Engineer: The surface our binder covers is a largely hydrophobic stretch of helices and neighbouring strands, edged with charged residues, on a DUF5405 domain-containing protein from Xenorhabdus.

The target sequence: MRIDLGQYVITSDSRAYTLNKKTVSLRGKNAGREYLTPFRYYTNLRELVRCVIRLGVDGNDIKTLQQLSERIEEIAENFAAREAGC

The starting minibinder, 67 residues in three helices: SMTFLEFLNANPKLKKKYIDDMKELRKNVEKLKKKDEKNGGKDEEKVMEEIMDGLIWVSEDIFKELL

Folding the sequences together gives this model.
């Protein structure tokens, strides 16, 4: 099972969830190739989700309540518009 | 592989639930933000943690169905 979250990719096997960081090669013979680097392992879904959300908050430089509120509104509106910019 | 959004689009009932839950979370966030503003911003970190917990809860409910 594989779920792409953009900068991160969740992979799962029969017993564990792995949180991977996605790296895309920019130059060389491997340009455009995606690499997955595992950095967190979970057997508990809630802890996986907690980590994903905290990484998203930190990665978007969210430090204030106003910024967090704006981010949540953005997420809600993007899903309402759907299509999703994948 | 499949993106999170592509998965939700393939399951309209789950997508609807997530959107509704996110809208409700947004409303609760505004209530907490206004309360903290009246309190002079003294509890900002605690309010942010509460909001984060709500977001985790909404997201876990969806990931439970995905995984």
């Amino acid at each position: 099972m594989r779920i792409d979250l953009g900068q991160y990719v969740i992979t799962s096997d029969s017993r564990a969830y792995t949180l991977n960081k996605k790296t895309v090669s920019l130059r060389g013979k491997n340009a455009g190739r995606e690499y997955l680097t595992p950095f967190r392992y979970y057997t508990n879904l809630r802890e996986l989700v907690r980590c994903v959300i905290r990484l998203g908050v930190d990665g978007n430089d969210i430090k204030t309540l106003q910024q967090l509120s704006e981010r949540i509104e953005e997420i809600a509106e993007n899903f309402a518009a759907r299509e999703a910019g994948c | 592989s499949m993106t999170f959004l592509e998965f939700l689009n393939a399951n309209p009932k789950l997508k609807k639930k997530y959107i509704d839950d996110m809208k409700e979370l947004r409303k609760n966030v505004e209530k907490l933000k206004k309360k903290d503003e009246k309190n002079g911003g003294k509890d900002e970190e605690k309010v942010m943690e509460e909001i984060m917990d709500g977001l985790i809860w909404v997201s876990e409910d969806i990931f439970k169905e995905l995984l």

Analyst: Every structure and every effect on binding here comes from computation, not experiment. Each step mutates the binder that is the running best and is compared with it.

Engineer: Can Glu6→Phe with Leu67→Asn be regarded as beneficial?

Analyst: No, the pair is predicted to be detrimental. Glu6 has no steady contact, while Leu67 rests on target Met1, Ile3 and Tyr17. The variant has no reliable placement. Polar asparagine may suit that patch poorly, but either mutation could be responsible.

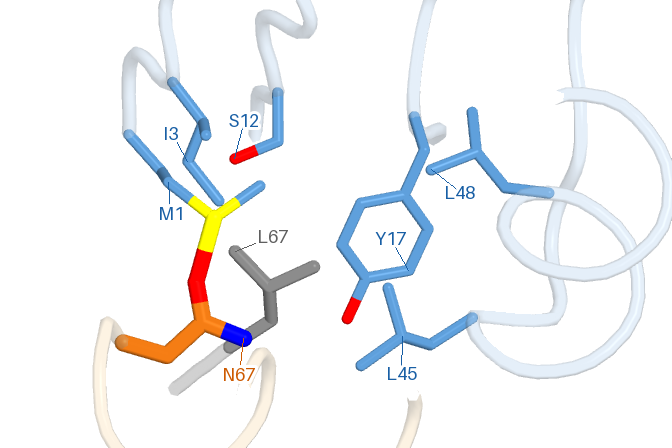
Leu67→Asn near target Met1, Ile3 and Tyr17, with the old side chain gray, the new orange and target residues blue. In every panel, a dashed line is a polar contact in that particular model; the discussion ignores those that don't recur across predictions.

Engineer: Say what Glu44→Arg with Glu60→Asp does to the interaction.

Analyst: It loosens the predicted interaction, leaving the binding arrangement uncertain. Glu44 hydrogen-bonds to the backbone of target Leu65, and Glu60 forms a salt bridge with target Arg46. Reversing one charge and shortening the other side chain could disrupt both.

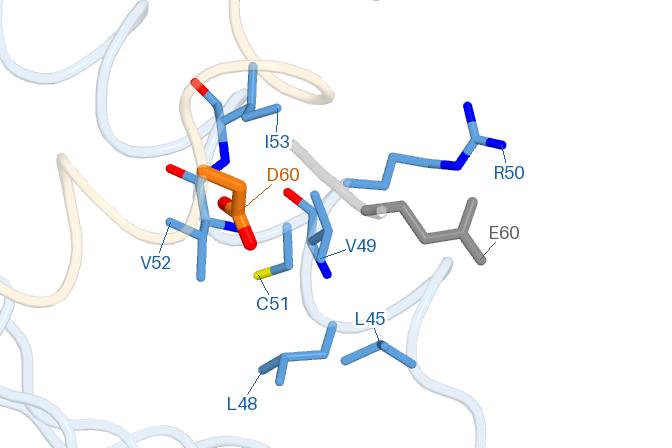
Glu60→Asp overlaid on the earlier pose, near target Leu45 and Val49.

Engineer: Does binding survive Tyr18→Val with Leu67→Tyr intact?

Analyst: No, predicted binding weakens sharply, and no dependable complex emerges. Valine may fall short of target Phe79, which Tyr18 touches, and tyrosine may crowd the strand patch that accommodates Leu67.

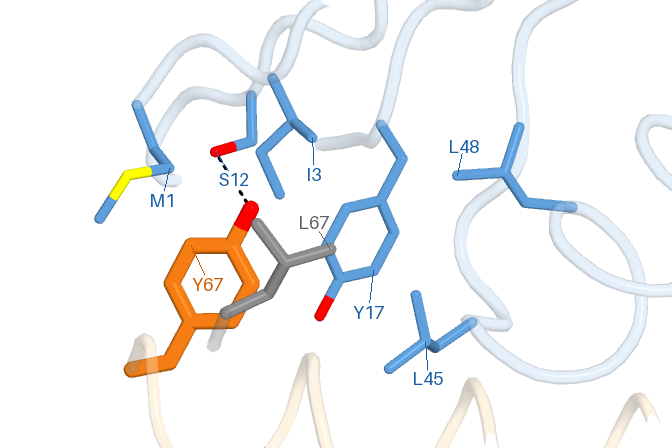
Leu67→Tyr beside target Met1, Ile3 and Tyr17.

Engineer: Is Ile56→Val beneficial?

Analyst: No, it is predicted to be inconsequential, so the start remains the running best. This third-helix position keeps target Arg50 and Ile53 and adds Val49, while binder Phe4 loses its backbone hydrogen bond to target Asp4. A smaller side chain seems tolerated.

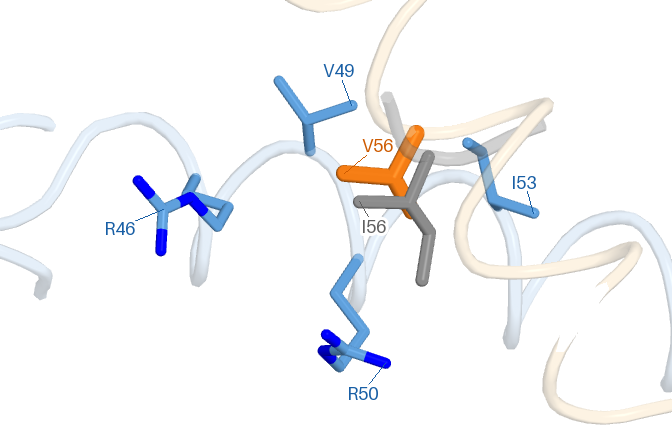
Ile56→Val among target Val49, Arg50 and Ile53.

Engineer: What do Met52→Asp and Leu66→Trp do to the interaction?

Analyst: They are predicted to loosen it. Met52 lies against target Ile53, Arg54, Val57 and Leu68, and binder Leu66 against target Ile3. Burying a charge or adding bulk could be costly, though the variant cannot be placed reliably.

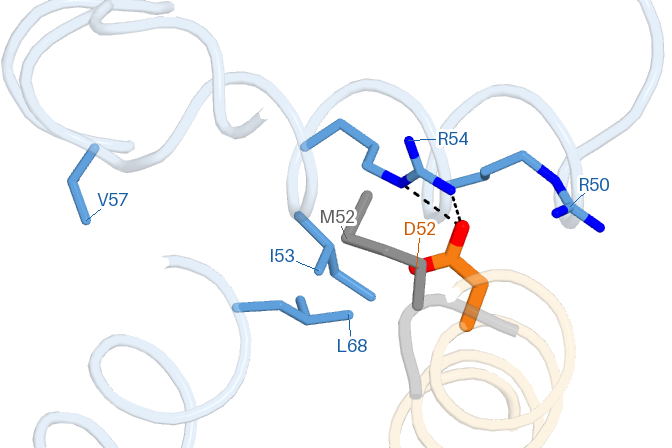
Met52→Asp near target Ile53, Arg54, Val57 and Leu68.

Engineer: Does binding survive Asp36→Phe with Ile56→Thr?

Analyst: Yes, predicted binding improves, and this becomes the running best. Position 36 still touches target Leu65, plausibly a better partner for phenylalanine than for aspartate. Thr56 keeps target Arg50 and trades Ile53 for Val49. Neither mutation can be credited alone.

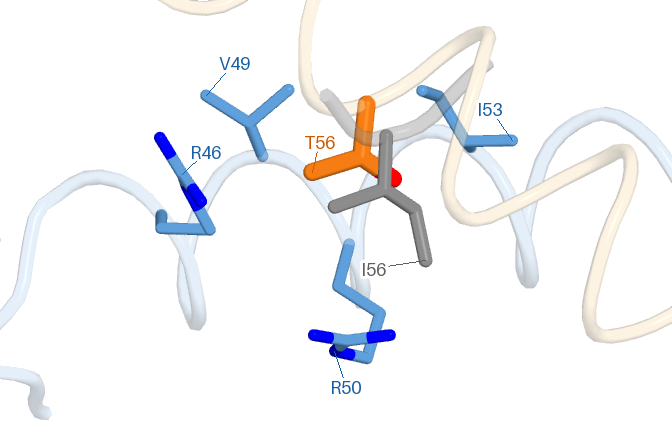
Ile56→Thr among target Val49, Arg50 and Ile53.

Engineer: Does Thr3→Lys with Met48→Arg benefit engagement?

Analyst: No, the computed effect is detrimental. Lys3 leans more on target Asp4. Met48 nestles among target Lys63, Thr64, Leu65 and Leu68, whereas arginine makes backbone hydrogen bonds there but loses Leu68, perhaps a poor exchange.

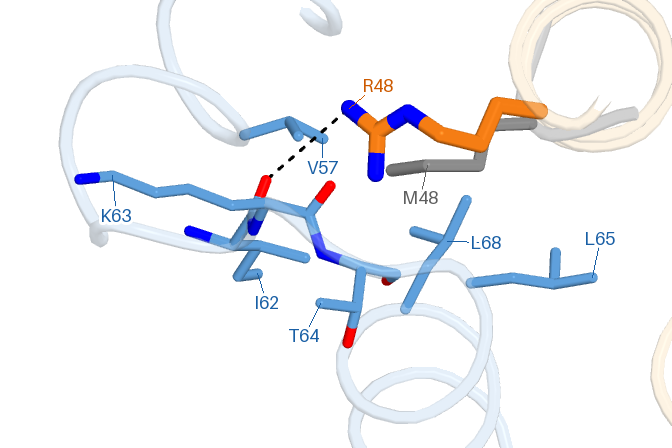
Met48→Arg beside target Ile62 through Leu65, and Leu68.

Engineer: Say what Thr56→Arg does.

Analyst: It greatly loosens the modelled interaction, with no trustworthy pose remaining. Threonine sits against target Val49 and Arg50, where a long, positive side chain probably meets crowding and repulsion.

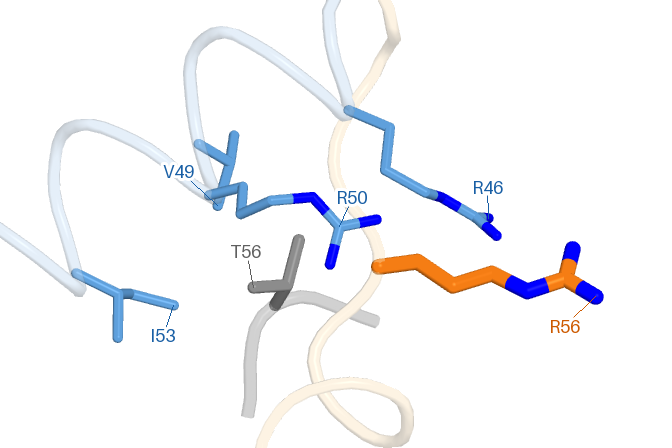
Thr56→Arg overlaid on the earlier pose, near target Arg46, Val49 and Arg50.

Engineer: Does binding survive Met48→Leu intact?

Analyst: No, it is predicted to weaken greatly, and the binder's position becomes uncertain. Leucine is also hydrophobic, so methionine's flexible, unbranched reach toward target Leu65 and Leu68 may be what matters.

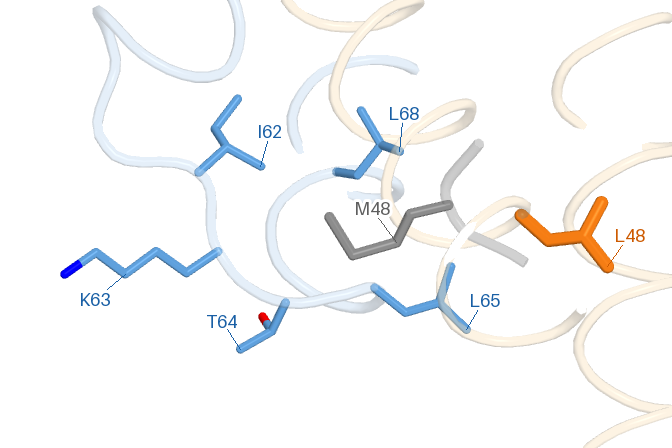
Met48→Leu overlaid on the earlier pose, near target Leu65 and Leu68.

Engineer: Can Tyr18→Phe be considered beneficial?

Analyst: No, it is inconsequential in the prediction and isn't kept. The second-helix ring still meets target Phe79 and adds Ile75, suggesting the hydroxyl is dispensable.

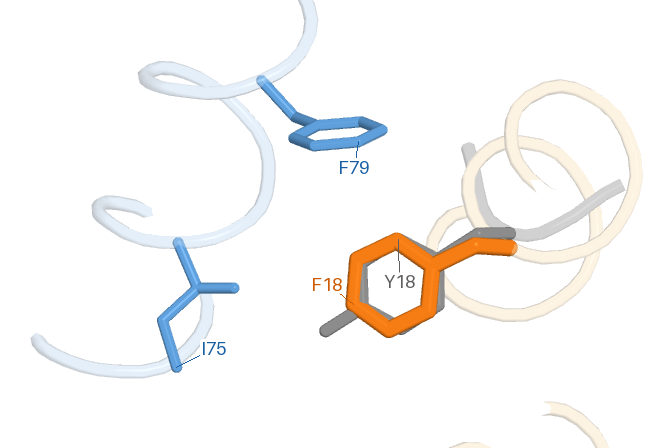
Tyr18→Phe beside target Ile75 and Phe79.

Engineer: What does Phe7→Leu do to the interaction?

Analyst: It tightens the predicted interaction greatly and joins the running best. In the first helix, Phe7 has no consistent partner, but leucine reaches target Ile3. Binder Phe4 also regains contact with target Ile3 and Leu5 and its backbone hydrogen bond to Asp4. The smaller residue may let this helix settle against the strand.

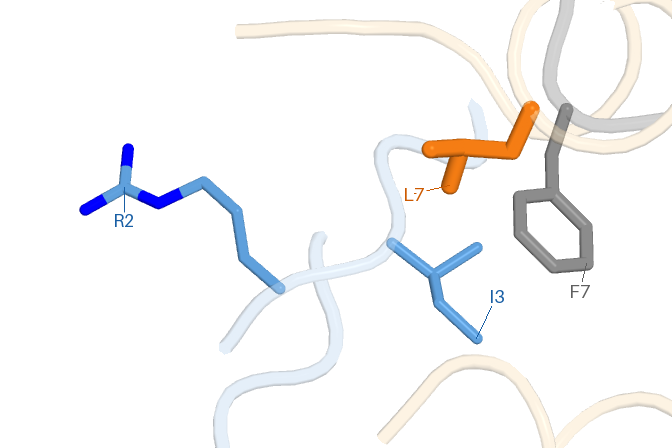
Phe7→Leu beside target Arg2 and Ile3.

Engineer: Does binding survive Leu5→Tyr with Lys15→Asp?

Analyst: Yes, predicted binding is about the same, and the running best stands. Tyr5 keeps target Phe79 but loses Arg82. Lys15 only grazes that arginine, while Asp15 forms a salt bridge with it. The effects may be small or may cancel.

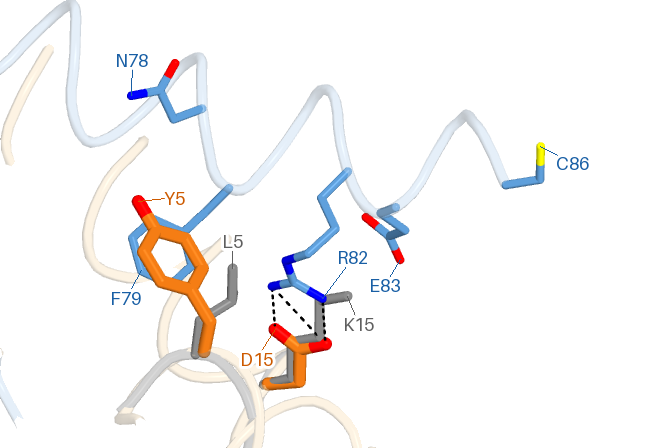
Leu5→Tyr and Lys15→Asp near target Phe79, Arg82 and Glu83.

Engineer: Are Met22→Trp and Met48→Asn beneficial together?

Analyst: No, they are predicted to be strongly detrimental. Trp22 keeps target Ile75 but loses Ala76. Asn48 replaces methionine's packing with hydrogen bonds to the backbone of target Lys63 and Leu65. Lost packing fits the other results at 48, though tryptophan may contribute.

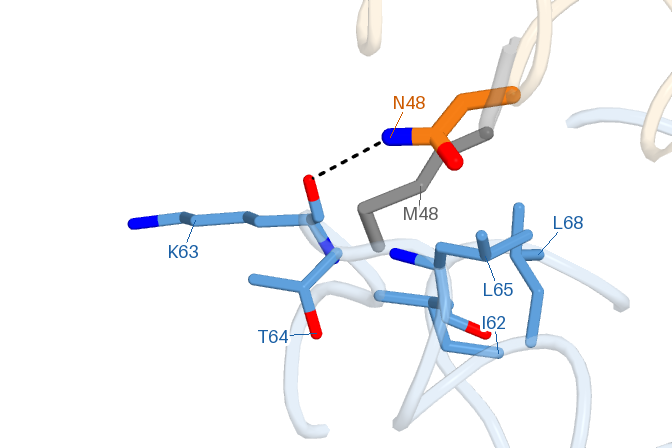
Met48→Asn near target Lys63, Leu65 and Leu68.

Engineer: Say what Tyr18→Arg with Leu25→Ile does.

Analyst: It loosens the computed interaction considerably. Position 25 still touches target Ile72, but Arg18 gives up target Phe79, and binder Phe4 loses its backbone hydrogen bond. Position 18 seems to prefer a ring, although both non-aromatic replacements come with a second mutation.

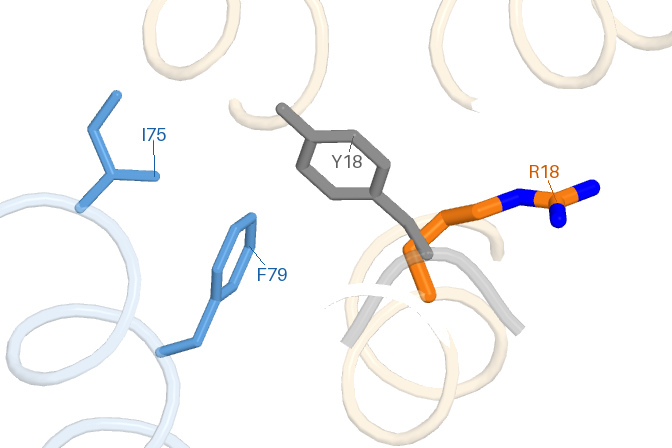
Tyr18→Arg beside target Ile75 and Phe79.

Engineer: Does binding come through Ser1→Thr with Thr56→Arg intact?

Analyst: No, it is expected to weaken. Thr1 keeps target Arg2 and adds Asp4. Arg56 touches more of the target than threonine does, but lies close to target Arg46 and Arg50, which again suggests repulsion.

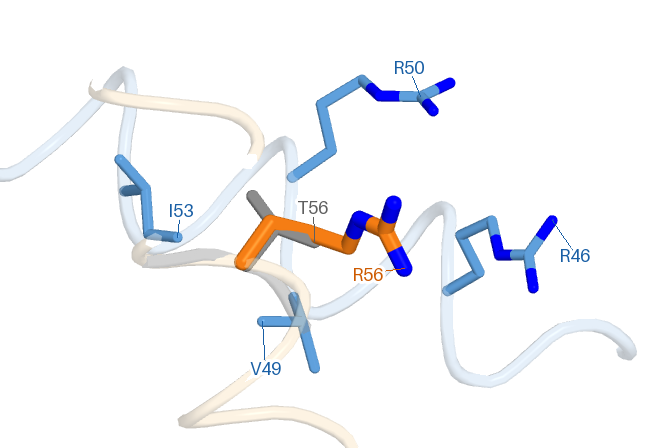
Thr56→Arg among target Arg46, Val49, Arg50 and Ile53.

Engineer: Can Asn11→Asp with Phe63→Tyr be regarded as beneficial?

Analyst: Yes, the pair is predicted to be beneficial, and both carry forward. Loop position 11 makes no steady contact either way. Tyr63 keeps target Ile3, Ile10 and Val49 and adds target Leu5. Fuller packing may help, but an indirect effect of Asp11 remains possible.

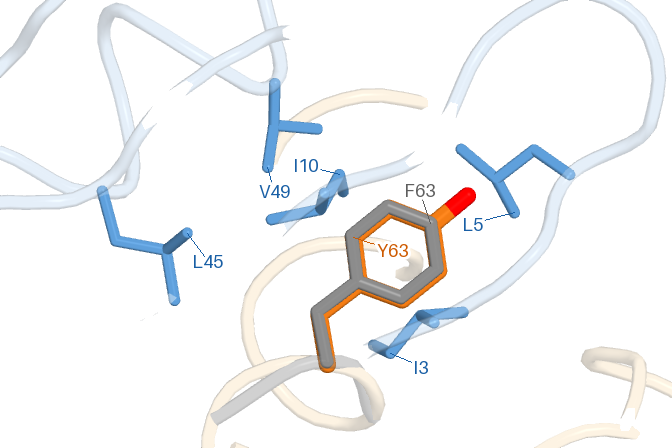
Phe63→Tyr among target Ile3, Leu5, Ile10 and Val49.

Engineer: What does Met48→Arg do on its own?

Analyst: It loosens the predicted interaction greatly. Arginine still touches target Leu65 and Leu68, but exchanges packing against Lys63 and Thr64 for a hydrogen bond to the Lys63 backbone. Its charge probably suits those leucines poorly.

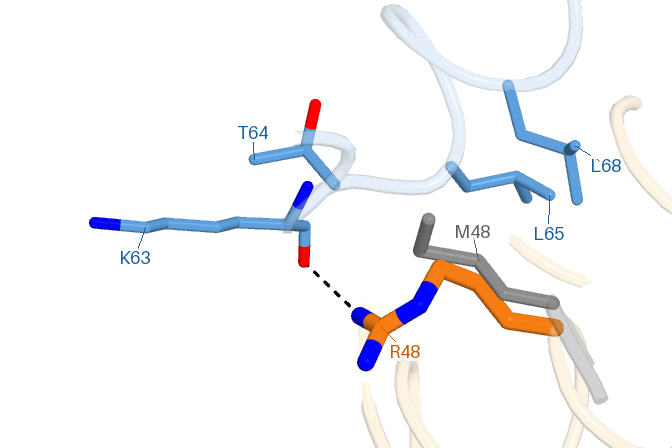
Met48→Arg near target Lys63, Leu65 and Leu68, with the old binder overlaid on the new pose.

Engineer: Does binding survive Tyr63→Leu intact?

Analyst: No, modelled binding weakens. Leucine retains target Ile3 and Ile10 but loses target Leu5 and Val49, so it apparently cannot span the patch as a ring does.

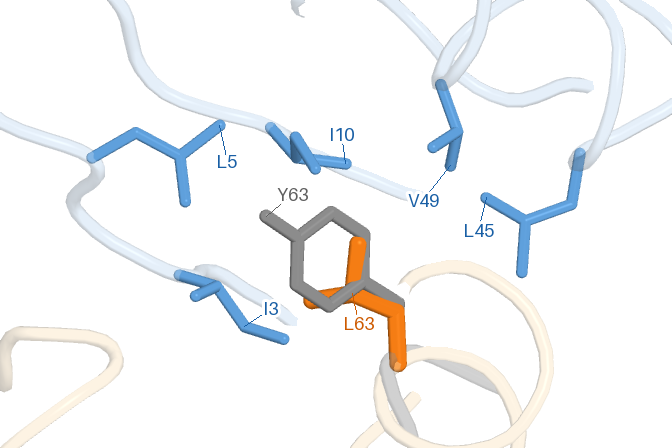
Tyr63→Leu among target Ile3, Leu5, Ile10 and Val49.

Engineer: Is Thr56→Tyr beneficial?

Analyst: No, it is predicted to be highly detrimental, and no convincing complex forms. The space threonine occupies against target Val49 and Arg50 is probably too tight for a ring.

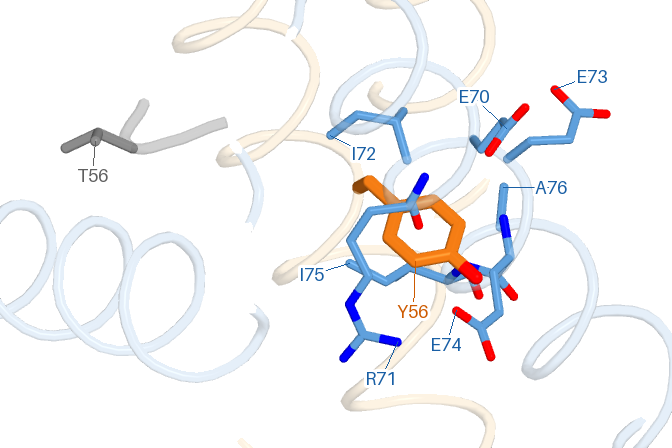
Thr56→Tyr overlaid on the earlier pose, with target Glu70 through Ala76 drawn.

Engineer: Which design ranks highest overall?

Analyst: The one carrying Phe7→Leu, Asn11→Asp, Asp36→Phe, Ile56→Thr and Phe63→Tyr. It is predicted to bind far better than the start, with a confidently modelled interface.

Its sequence: SMTFLELLNADPKLKKKYIDDMKELRKNVEKLKKKFEKNGGKDEEKVMEEIMDGLTWVSEDIYKELL

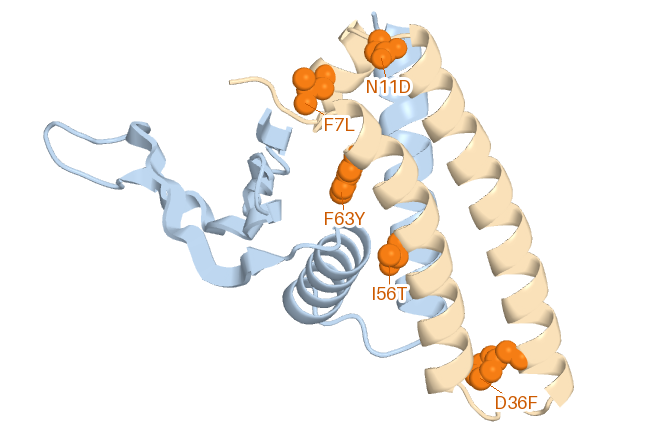
The final complex, target pale blue and binder pale orange, with side chains that differ from the start as orange spheres.

Engineer: What does this target want from a binder?

Analyst: The predictions favor closely fitted hydrophobic packing. Around target Ile3, that means binder Phe4 with its backbone hydrogen bond, leucine at 7, an aromatic ring at 63 and probably leucine at 67. Along the helices, they favor methionine at 48 against target Leu65 and Leu68, probably a ring at 18 against target Phe79, and a nonpolar residue at 52. Binder Glu49, Asp53 and Glu60 complement target Arg54, Arg50 and Arg46.

They also favor keeping 56 compact, as threonine, valine or isoleucine. The changes to avoid are bulk or positive charge at 56, loss of the ring at 63, and branched or polar replacements at 48, even those that add hydrogen bonds.